The starting design was a 112-residue nanobody modelled against a DUF4325 domain-containing protein from Brachyspira. The target sequence may represent just one domain of that protein.

Target: MKLVKKYIVLYKDFSPSPFGRYRTDSDVSGEVFREDCLIPSLNKYDKITINLDKLDGIGPSFWDEAFAGLIIHKNYTLDEINKKIQFECSDDKFLIKYIKSFMEKASNLVKK

Starting nanobody: EVQLVESGGGLVQAGGSLRLSCVASGILIGNHILAWYRQPPGNERDWVATIVGSSINYADSVKGRFTVSRDNAKNTLYLQMNSLEPEDTATYYCWDNRNDIWGQGTLVTVSS

A model of the two together, with the target as the first chain:
């Protein structure tokens, strides 16, 4: 039985400065966030809201591995992700679009 | 049955120290993302600290005074609180991100 909603504040509940792609790069890498936070939450909840406030200068490798890695490595479709994950960011209007661009690119790649 | 049980709270004079424990049962907390939160009387729950692997991040109000550690052999998360101030008075909760479970809390009262 799945619970309805989970709310994650990345700055607080994970790291104010996520960095790197793989576990071997850092303890707060994209792979760590995907495997140890996102996947358990997606398995247990119908909908996940991820708040991105206060994050600054987070590199593309983190975002790509954390979110696009759901498509590349975990067999999620972009449609499934869009239904289950909602992003919030009040202090950077472009960050959500930036993150979504990695997932869109990954979705296009796996279709062929 | 998965449980987190906090202990170590009590009454302490300003400037004093306390160590809180959060003992997990029904799960091994190993590489879980874990956090401490606190709820001051009559107020909303505030974030205190989060541990991801060996990476630890603290709220600004407790940096330099509080230290988080984890003992996997004892399946226990710790919060060492030094230089306590009356504003630190709260019920302290531990949280396990993977299972999204909270302990029952332990009351810390700091008197002047």
């Amino acid at each position: 039985m799945k619970l309805v909603k989970k709310y994650i504040v990345l700055y607080k509940d994970f790291s104010p400065s996520p960095f790197g792609r793989y576990r071997t790069d850092s303890d707060v890498s994209g792979e760590v966030f995907r495997e140890d936070c996102l996947i358990p939450s997606l398995n247990k909840y119908d909908k996940i809201t991820i708040n991105l406030d206060k994050l600054d200068g987070i590199g593309p490798s983190f975002w790509d591995e954390a979110f696009a890695g759901l498509i590349i490595h975990k067999n999620y479709t972009l449609d499934e992700i869009n239904k289950k994950i909602q992003f919030e960011c009040s202090d950077d209007k472009f960050l959500i679009k930036y993150i979504k661009s990695f997932m869109e690119k990954a979705s296009n790649l796996v279709k062929k | 049955e998965v449980q987190l049980v906090e202990s170590g709270g009590g009454l302490v004079q300003a400037g004093g120290s306390l160590r809180l424990s959060c003992v997990a049962s029904g799960i091994l907390i190993g590489n879980h993302i874990l956090a401490w939160y606190r709820q001051p009387p009559g107020n909303e729950r505030d974030w205190v600290a989060t541990i991801v692997g060996s990476s630890i991040n603290y709220a600004d109000s407790v940096k330099g005074r509080f230290t988080v550690s984890r003992d996997n052999a004892k399946n226990t998360l710790y919060l060492q609180m030094n230089s306590l101030e009356p504003e630190d008075t709260a019920t302290y909760y531990c949280w396990d991100n993977r299972n999204d479970i909270w302990g029952q809390g332990t009351l810390v009262t700091v008197s002047s």

Residues are numbered sequentially along each chain, without an antibody numbering scheme. All structures and outcomes described here were computed, and none was measured in an experiment.

The nanobody sat against the target's helical Lys12, Asp13 and Phe14. Its Trp47 and Thr50 hydrogen-bonded to the Lys12 backbone, while its Tyr37 and Trp95 met Asp13. CDR1 placed Ile33 against the target's Phe14 and Asp36. On one side, CDR2 reached the target's loop residues Pro16, Asp27 and Val28, and on the other, CDR3 reached Lys6, Pro40, Lys44 and Tyr45. Each trial edited the best design so far and was compared with it.

## Trial 1: D100Y

The binder's Asp100, in CDR3, lay against the target's Lys6 and Tyr45 and hydrogen-bonded to the latter. With tyrosine there, the design was predicted to bind far more weakly, and the edit was dropped. The variant had no dependable placement on the target. A bulky, neutral ring probably could not replace a small carboxylate that accepted a hydrogen bond beside a positive lysine.

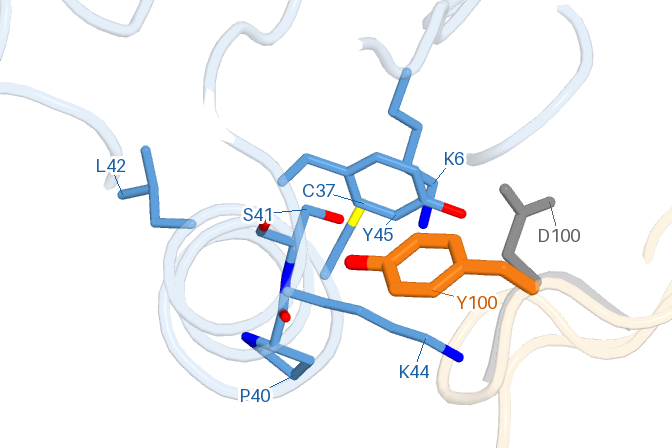
D100Y is overlaid on the earlier pose near the target's Lys6, Lys44 and Tyr45, with the old side chain gray, the new one orange and target residues blue. Dashes in these pictures mark polar contacts in a single prediction; the description keeps to bonds found in a majority of the models.

## Trial 2: G53T

Gly53, in the binder's CDR2, only grazed the target's Asp27. Threonine left predicted binding essentially unchanged and was not kept. It rested against Asp27, and the binder's Asn97 gained a hydrogen bond to the target's Lys6, but the backbone of the binder's Ser54 lost its bond to Asp27. The gains and the loss may have cancelled.

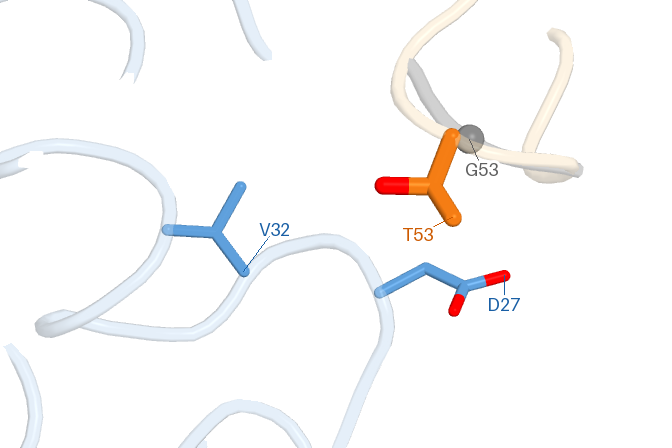
G53T is shown with the target's Asp27 and Val32.

## Trial 3: N97K

The binder's Asn97, in CDR3, hydrogen-bonded through its backbone to the target's Lys6. Lysine here was computed to be strongly unfavorable and was discarded. No reliable complex emerged. Although the original bond used the main chain, the side chain still seemed to matter, perhaps because a long, positive one would have been repelled by Lys6.

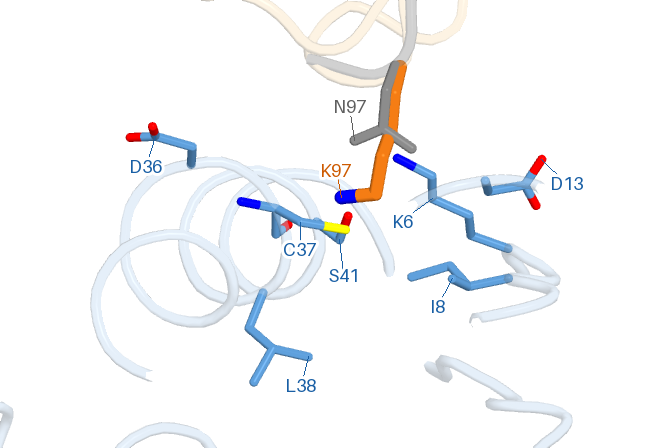
N97K is overlaid on the earlier pose near the target's Lys6, Asp13 and Asp36.

## Trial 4: V52K

Val52, in the binder's CDR2, nestled against the target's Phe14 and Val28. The change to lysine was predicted to destabilize the complex severely, so valine stayed. The variant's position on the target was uncertain. Valine's compact hydrocarbon suited those nonpolar neighbours, whereas lysine probably brought too much length and a charge that was costly to shield from water.

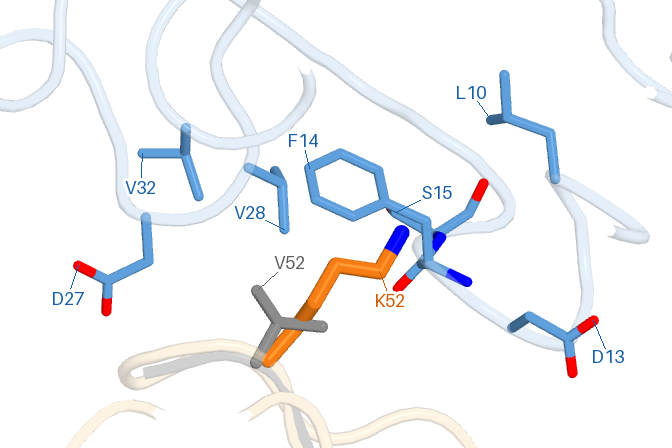
V52K is overlaid on the earlier pose near the target's Phe14, Asp27 and Val28.

## Trial 5: I33Y/S55R

The binder's Ile33 touched the target's Phe14 and Asp36, while its Ser55 only brushed Asp27 and Val28. The double variant was expected to be a much weaker binder and was set aside. Its contacts could not be assigned with confidence. Tyrosine may have crowded the space beside Phe14, but the arginine could also have been responsible.

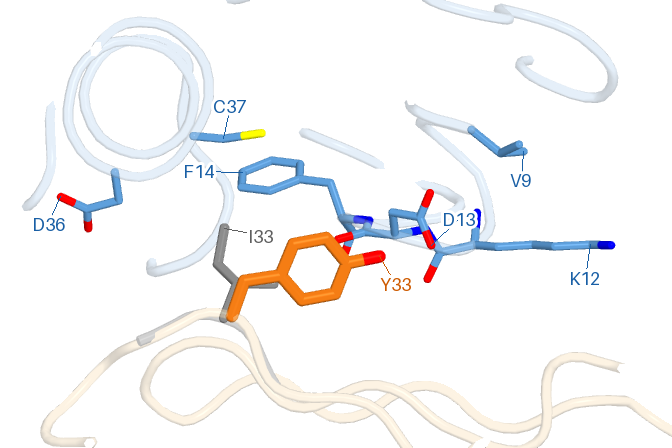
I33Y is overlaid on the earlier pose near the target's Asp13, Phe14 and Asp36.

## Trial 6: V52R/N57Y

These edits replaced the binder's Val52, against the target's Phe14 and Val28, and its Asn57, against Pro16. Together they were computed to be highly unfavorable, and neither was retained. The model found no convincing arrangement. Arginine plausibly repeated lysine's problem of length and charge at a nonpolar spot, and the tyrosine's own effect remained unknown.

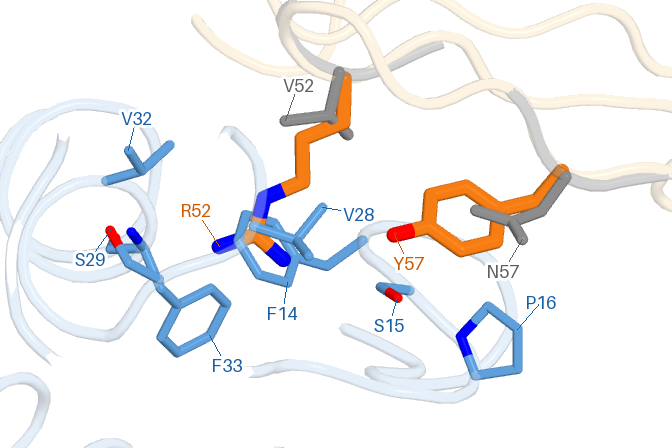
V52R/N57Y is overlaid on the earlier pose near the target's Phe14, Pro16 and Val28.

## Trial 7: T50S

Thr50, in the binder's CDR2, hydrogen-bonded to the backbone of the target's Lys12. The serine variant was predicted to bind much more weakly and went no further. It lacked a trustworthy pose, even though serine keeps the hydroxyl and loses only a methyl group. That methyl may have filled space or oriented the hydroxyl, but the original hydrogen bond alone did not explain so large an effect.

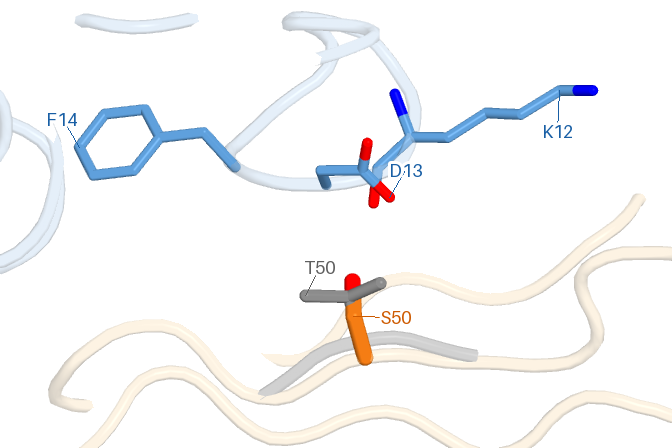
T50S is overlaid on the earlier pose near the target's Lys12, Asp13 and Phe14.

## Trial 8: T50N/S54T

The binder's Thr50 bonded to the target's Lys12 backbone, and its Ser54 bonded to Asp27 through both backbone and side chain. This pair of edits was predicted to destabilize the complex greatly and was rejected. No well-defined interface remained. Asparagine can hydrogen-bond but has a different reach and shape from threonine, which may have mattered, although the edit at 54 could have contributed.

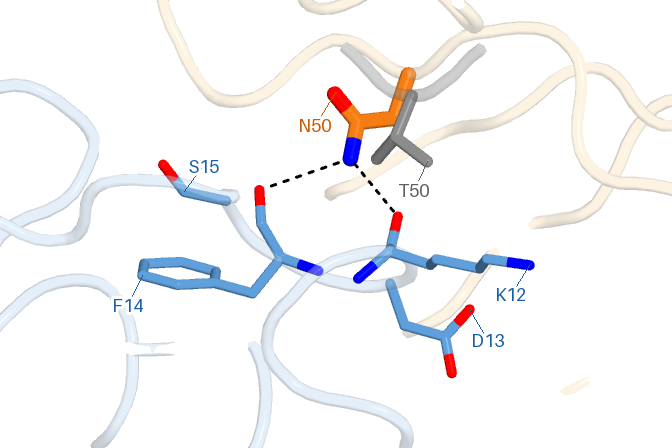
T50N is shown with the target's Lys12, Asp13, Phe14 and Ser15.

## Trial 9: V52I/S54T

Each edit added a single carbon, one to the binder's Val52, beside the target's Phe14 and Val28, and one to its Ser54, bonded to Asp27. The result was expected to be a far weaker binder, and the starting design remained the best design so far. The variant could not be placed reliably. Either the valine's niche was too snug for isoleucine or a branched residue disturbed the loop at 54, and both may have applied.

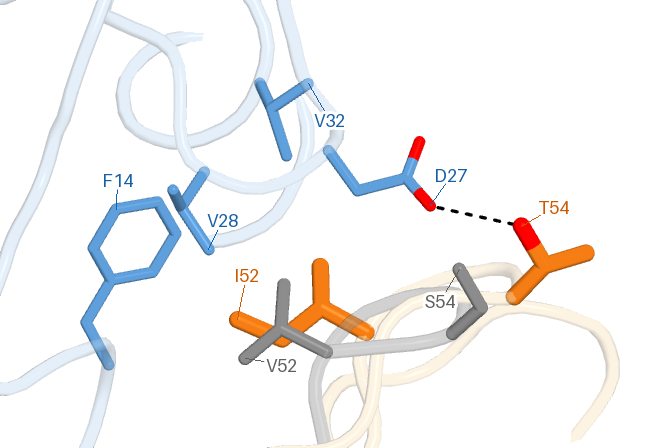
V52I/S54T is shown with the target's Phe14, Asp27, Val28 and Val32.

## Trial 10: T50K/V52N

The binder's Thr50 bonded to the target's Lys12 backbone, and its Val52 leaned on Phe14 and Val28. Changing them to lysine and asparagine was computed to be very unfavorable, and both edits were abandoned. The modelled placement was again unreliable. Losing a short hydroxyl-bearing residue and making a nonpolar contact polar were both plausible causes.

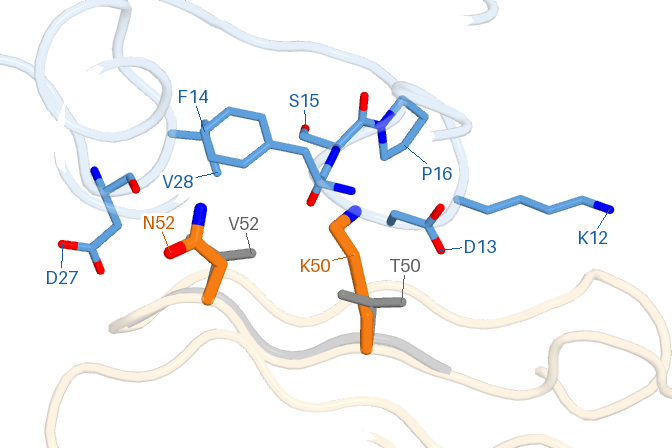
T50K/V52N is overlaid on the earlier pose near the target's Lys12, Phe14 and Val28.

## Trial 11: S54K

The binder's Ser54 used both its hydroxyl and its backbone to hydrogen-bond to the target's Asp27. With lysine in its place, the nanobody was predicted to bind more tightly and became the best design so far. Lys54 kept only the backbone bond, so the hydroxyl appeared dispensable. General attraction between the positive lysine and the acidic Asp27 may have helped, although no salt bridge was seen.

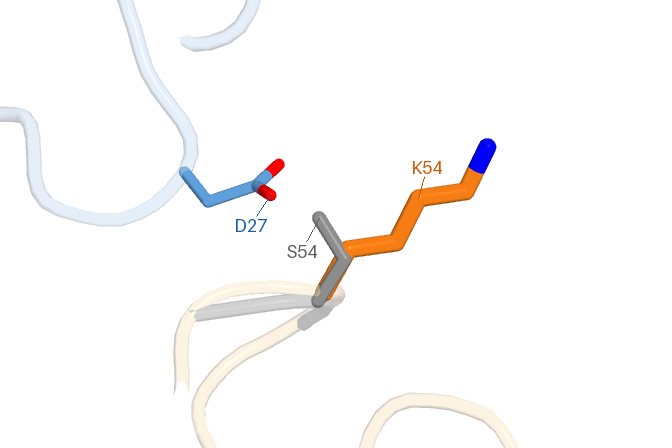
S54K is shown with the target's Asp27.

## Trial 12: N57S

Asn57, in the binder's CDR2, rested against the target's Pro16. Serine was predicted to stabilize the complex and was carried forward with S54K. Ser57 still touched Pro16, so the contacts did not explain the gain. A smaller side chain may simply have fitted more easily beside the rigid proline ring.

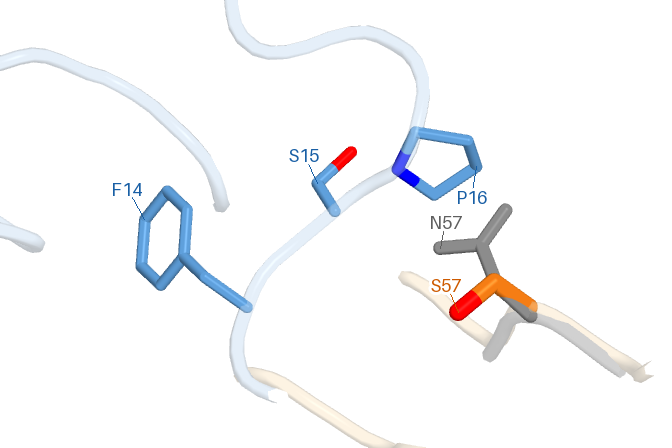
N57S is shown with the target's Phe14, Ser15 and Pro16.

## Trial 13: K54N/D100A

The binder's Lys54 held the target's Asp27 through its backbone, and its Asp100 touched Lys6 and hydrogen-bonded to Tyr45. The edited design was predicted to bind far more weakly, so both residues stayed as they were. No credible pose was obtained. Since tyrosine and alanine both removed the carboxylate at 100, its loss was a likely cause, but this trial also gave up the favorable lysine.

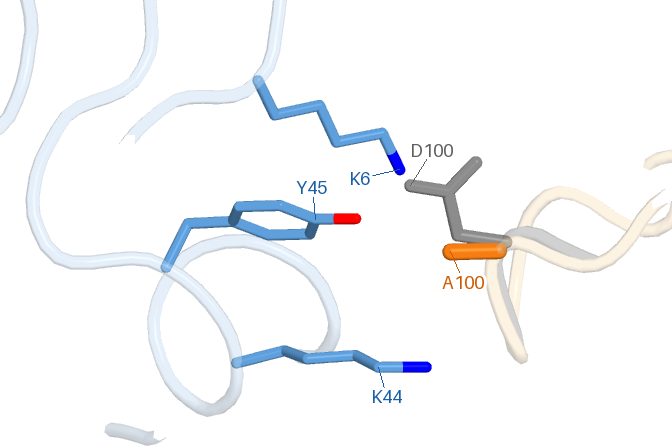
D100A is overlaid on the earlier pose near the target's Lys6, Lys44 and Tyr45.

## Trial 14: L28N

The binder's Leu28, in CDR1, had no lasting contact with the target. Asparagine was computed to be roughly neutral and was not adopted. It too stayed clear of the target, which probably explained why swapping a nonpolar side chain for a polar one mattered so little.

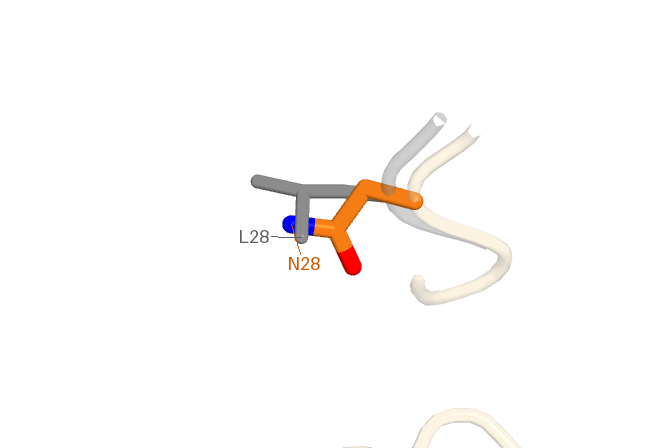
L28N is shown with no target residue close enough to be drawn.

## Trial 15: T50I/S55D

The binder's Thr50 now touched the target's Phe14 as well as bonding to the Lys12 backbone, while its Ser55 skimmed Asp27 and Val28. A much weaker binder was expected from this pair, which was discarded. The complex could not be modelled with confidence. Isoleucine kept threonine's branching but lacked its hydroxyl, and aspartate would have put negative charge near Asp27, so either could have done harm.

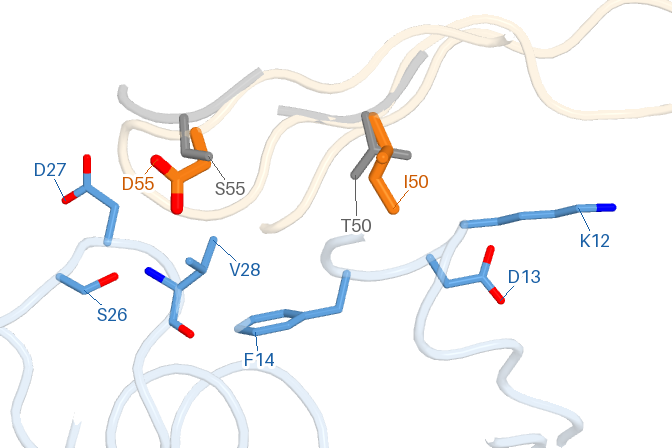
T50I/S55D is overlaid on the earlier pose near the target's Lys12, Phe14 and Asp27.

## Trial 16: N31R/N99D

The binder's Asn31, in CDR1, made only slight contact with the target's Asp36, and its Asn99, in CDR3, hydrogen-bonded through its backbone to Lys44. Together the edits were computed to be favorable, and both were kept. Asp99 retained the backbone bond, and the binder's Asn97 gained a bond to the backbone of the target's Asp13. Arg31 lay near the target's Arg23, a pairing of like charges that would normally be a cost. Negative charge near Lys44 may have outweighed it, but neither edit was tried alone.

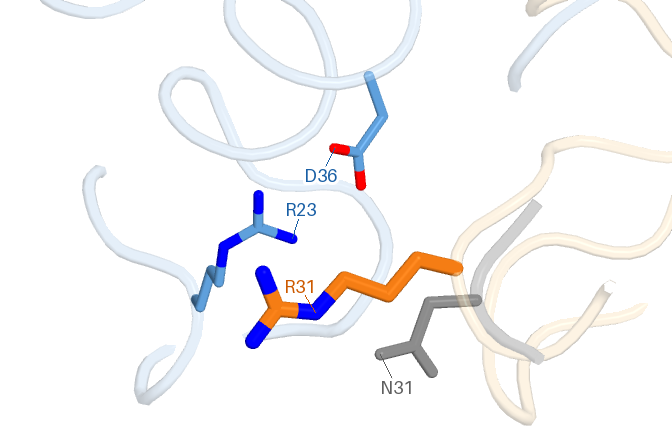
N31R is shown with the target's Arg23 and Asp36.

## The resulting design

The best design overall carried N31R/S54K/N57S/N99D. It had a confidently modelled interface and was predicted to bind far more tightly than the starting nanobody.

Final nanobody: EVQLVESGGGLVQAGGSLRLSCVASGILIGRHILAWYRQPPGNERDWVATIVGKSISYADSVKGRFTVSRDNAKNTLYLQMNSLEPEDTATYYCWDNRDDIWGQGTLVTVSS

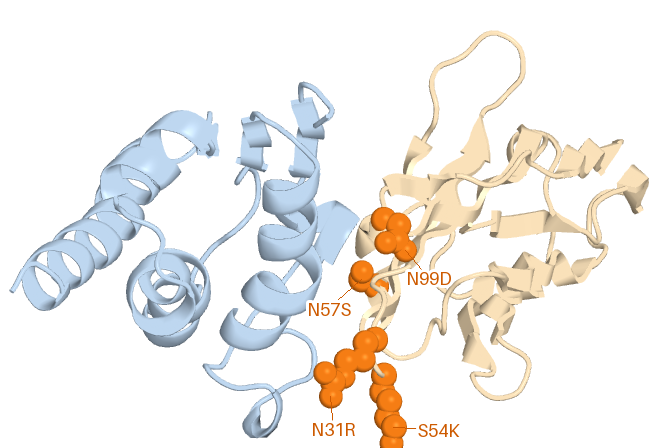
The whole final complex is shown with the target pale blue, the binder pale orange and the side chains that differ from the start as orange spheres.

## What this target wants

The predictions favored preserving the compact residues around the target's Lys12 and Phe14. Binder position 50 did best with threonine, which offered both a hydroxyl and a methyl, and position 52 with small, nonpolar valine. Every variant at either position fared badly, though only T50S and V52K were tried alone. Ile33 also lay against Phe14 and was replaced only as part of a pair.

The binder's Tyr37, Trp47 and Trp95 supplied aromatic contacts and hydrogen bonds around the target's Lys12 and Asp13, and its Arg98 formed a salt bridge with Asp36 in the final model. These positions were never edited, so their importance was inferred from structure alone.

At the edges, the predictions favored complementary charge and modest size: lysine at binder position 54 near the target's Asp27, serine at 57 beside Pro16, asparagine at 97 by Lys6, and aspartate at 100 by Lys6 and Tyr45. Aspartate at 99 and arginine at 31 were supported only together. The changes to avoid were reshaping Thr50, adding length or charge at 52, placing lysine at 97 and giving up the carboxylate at 100.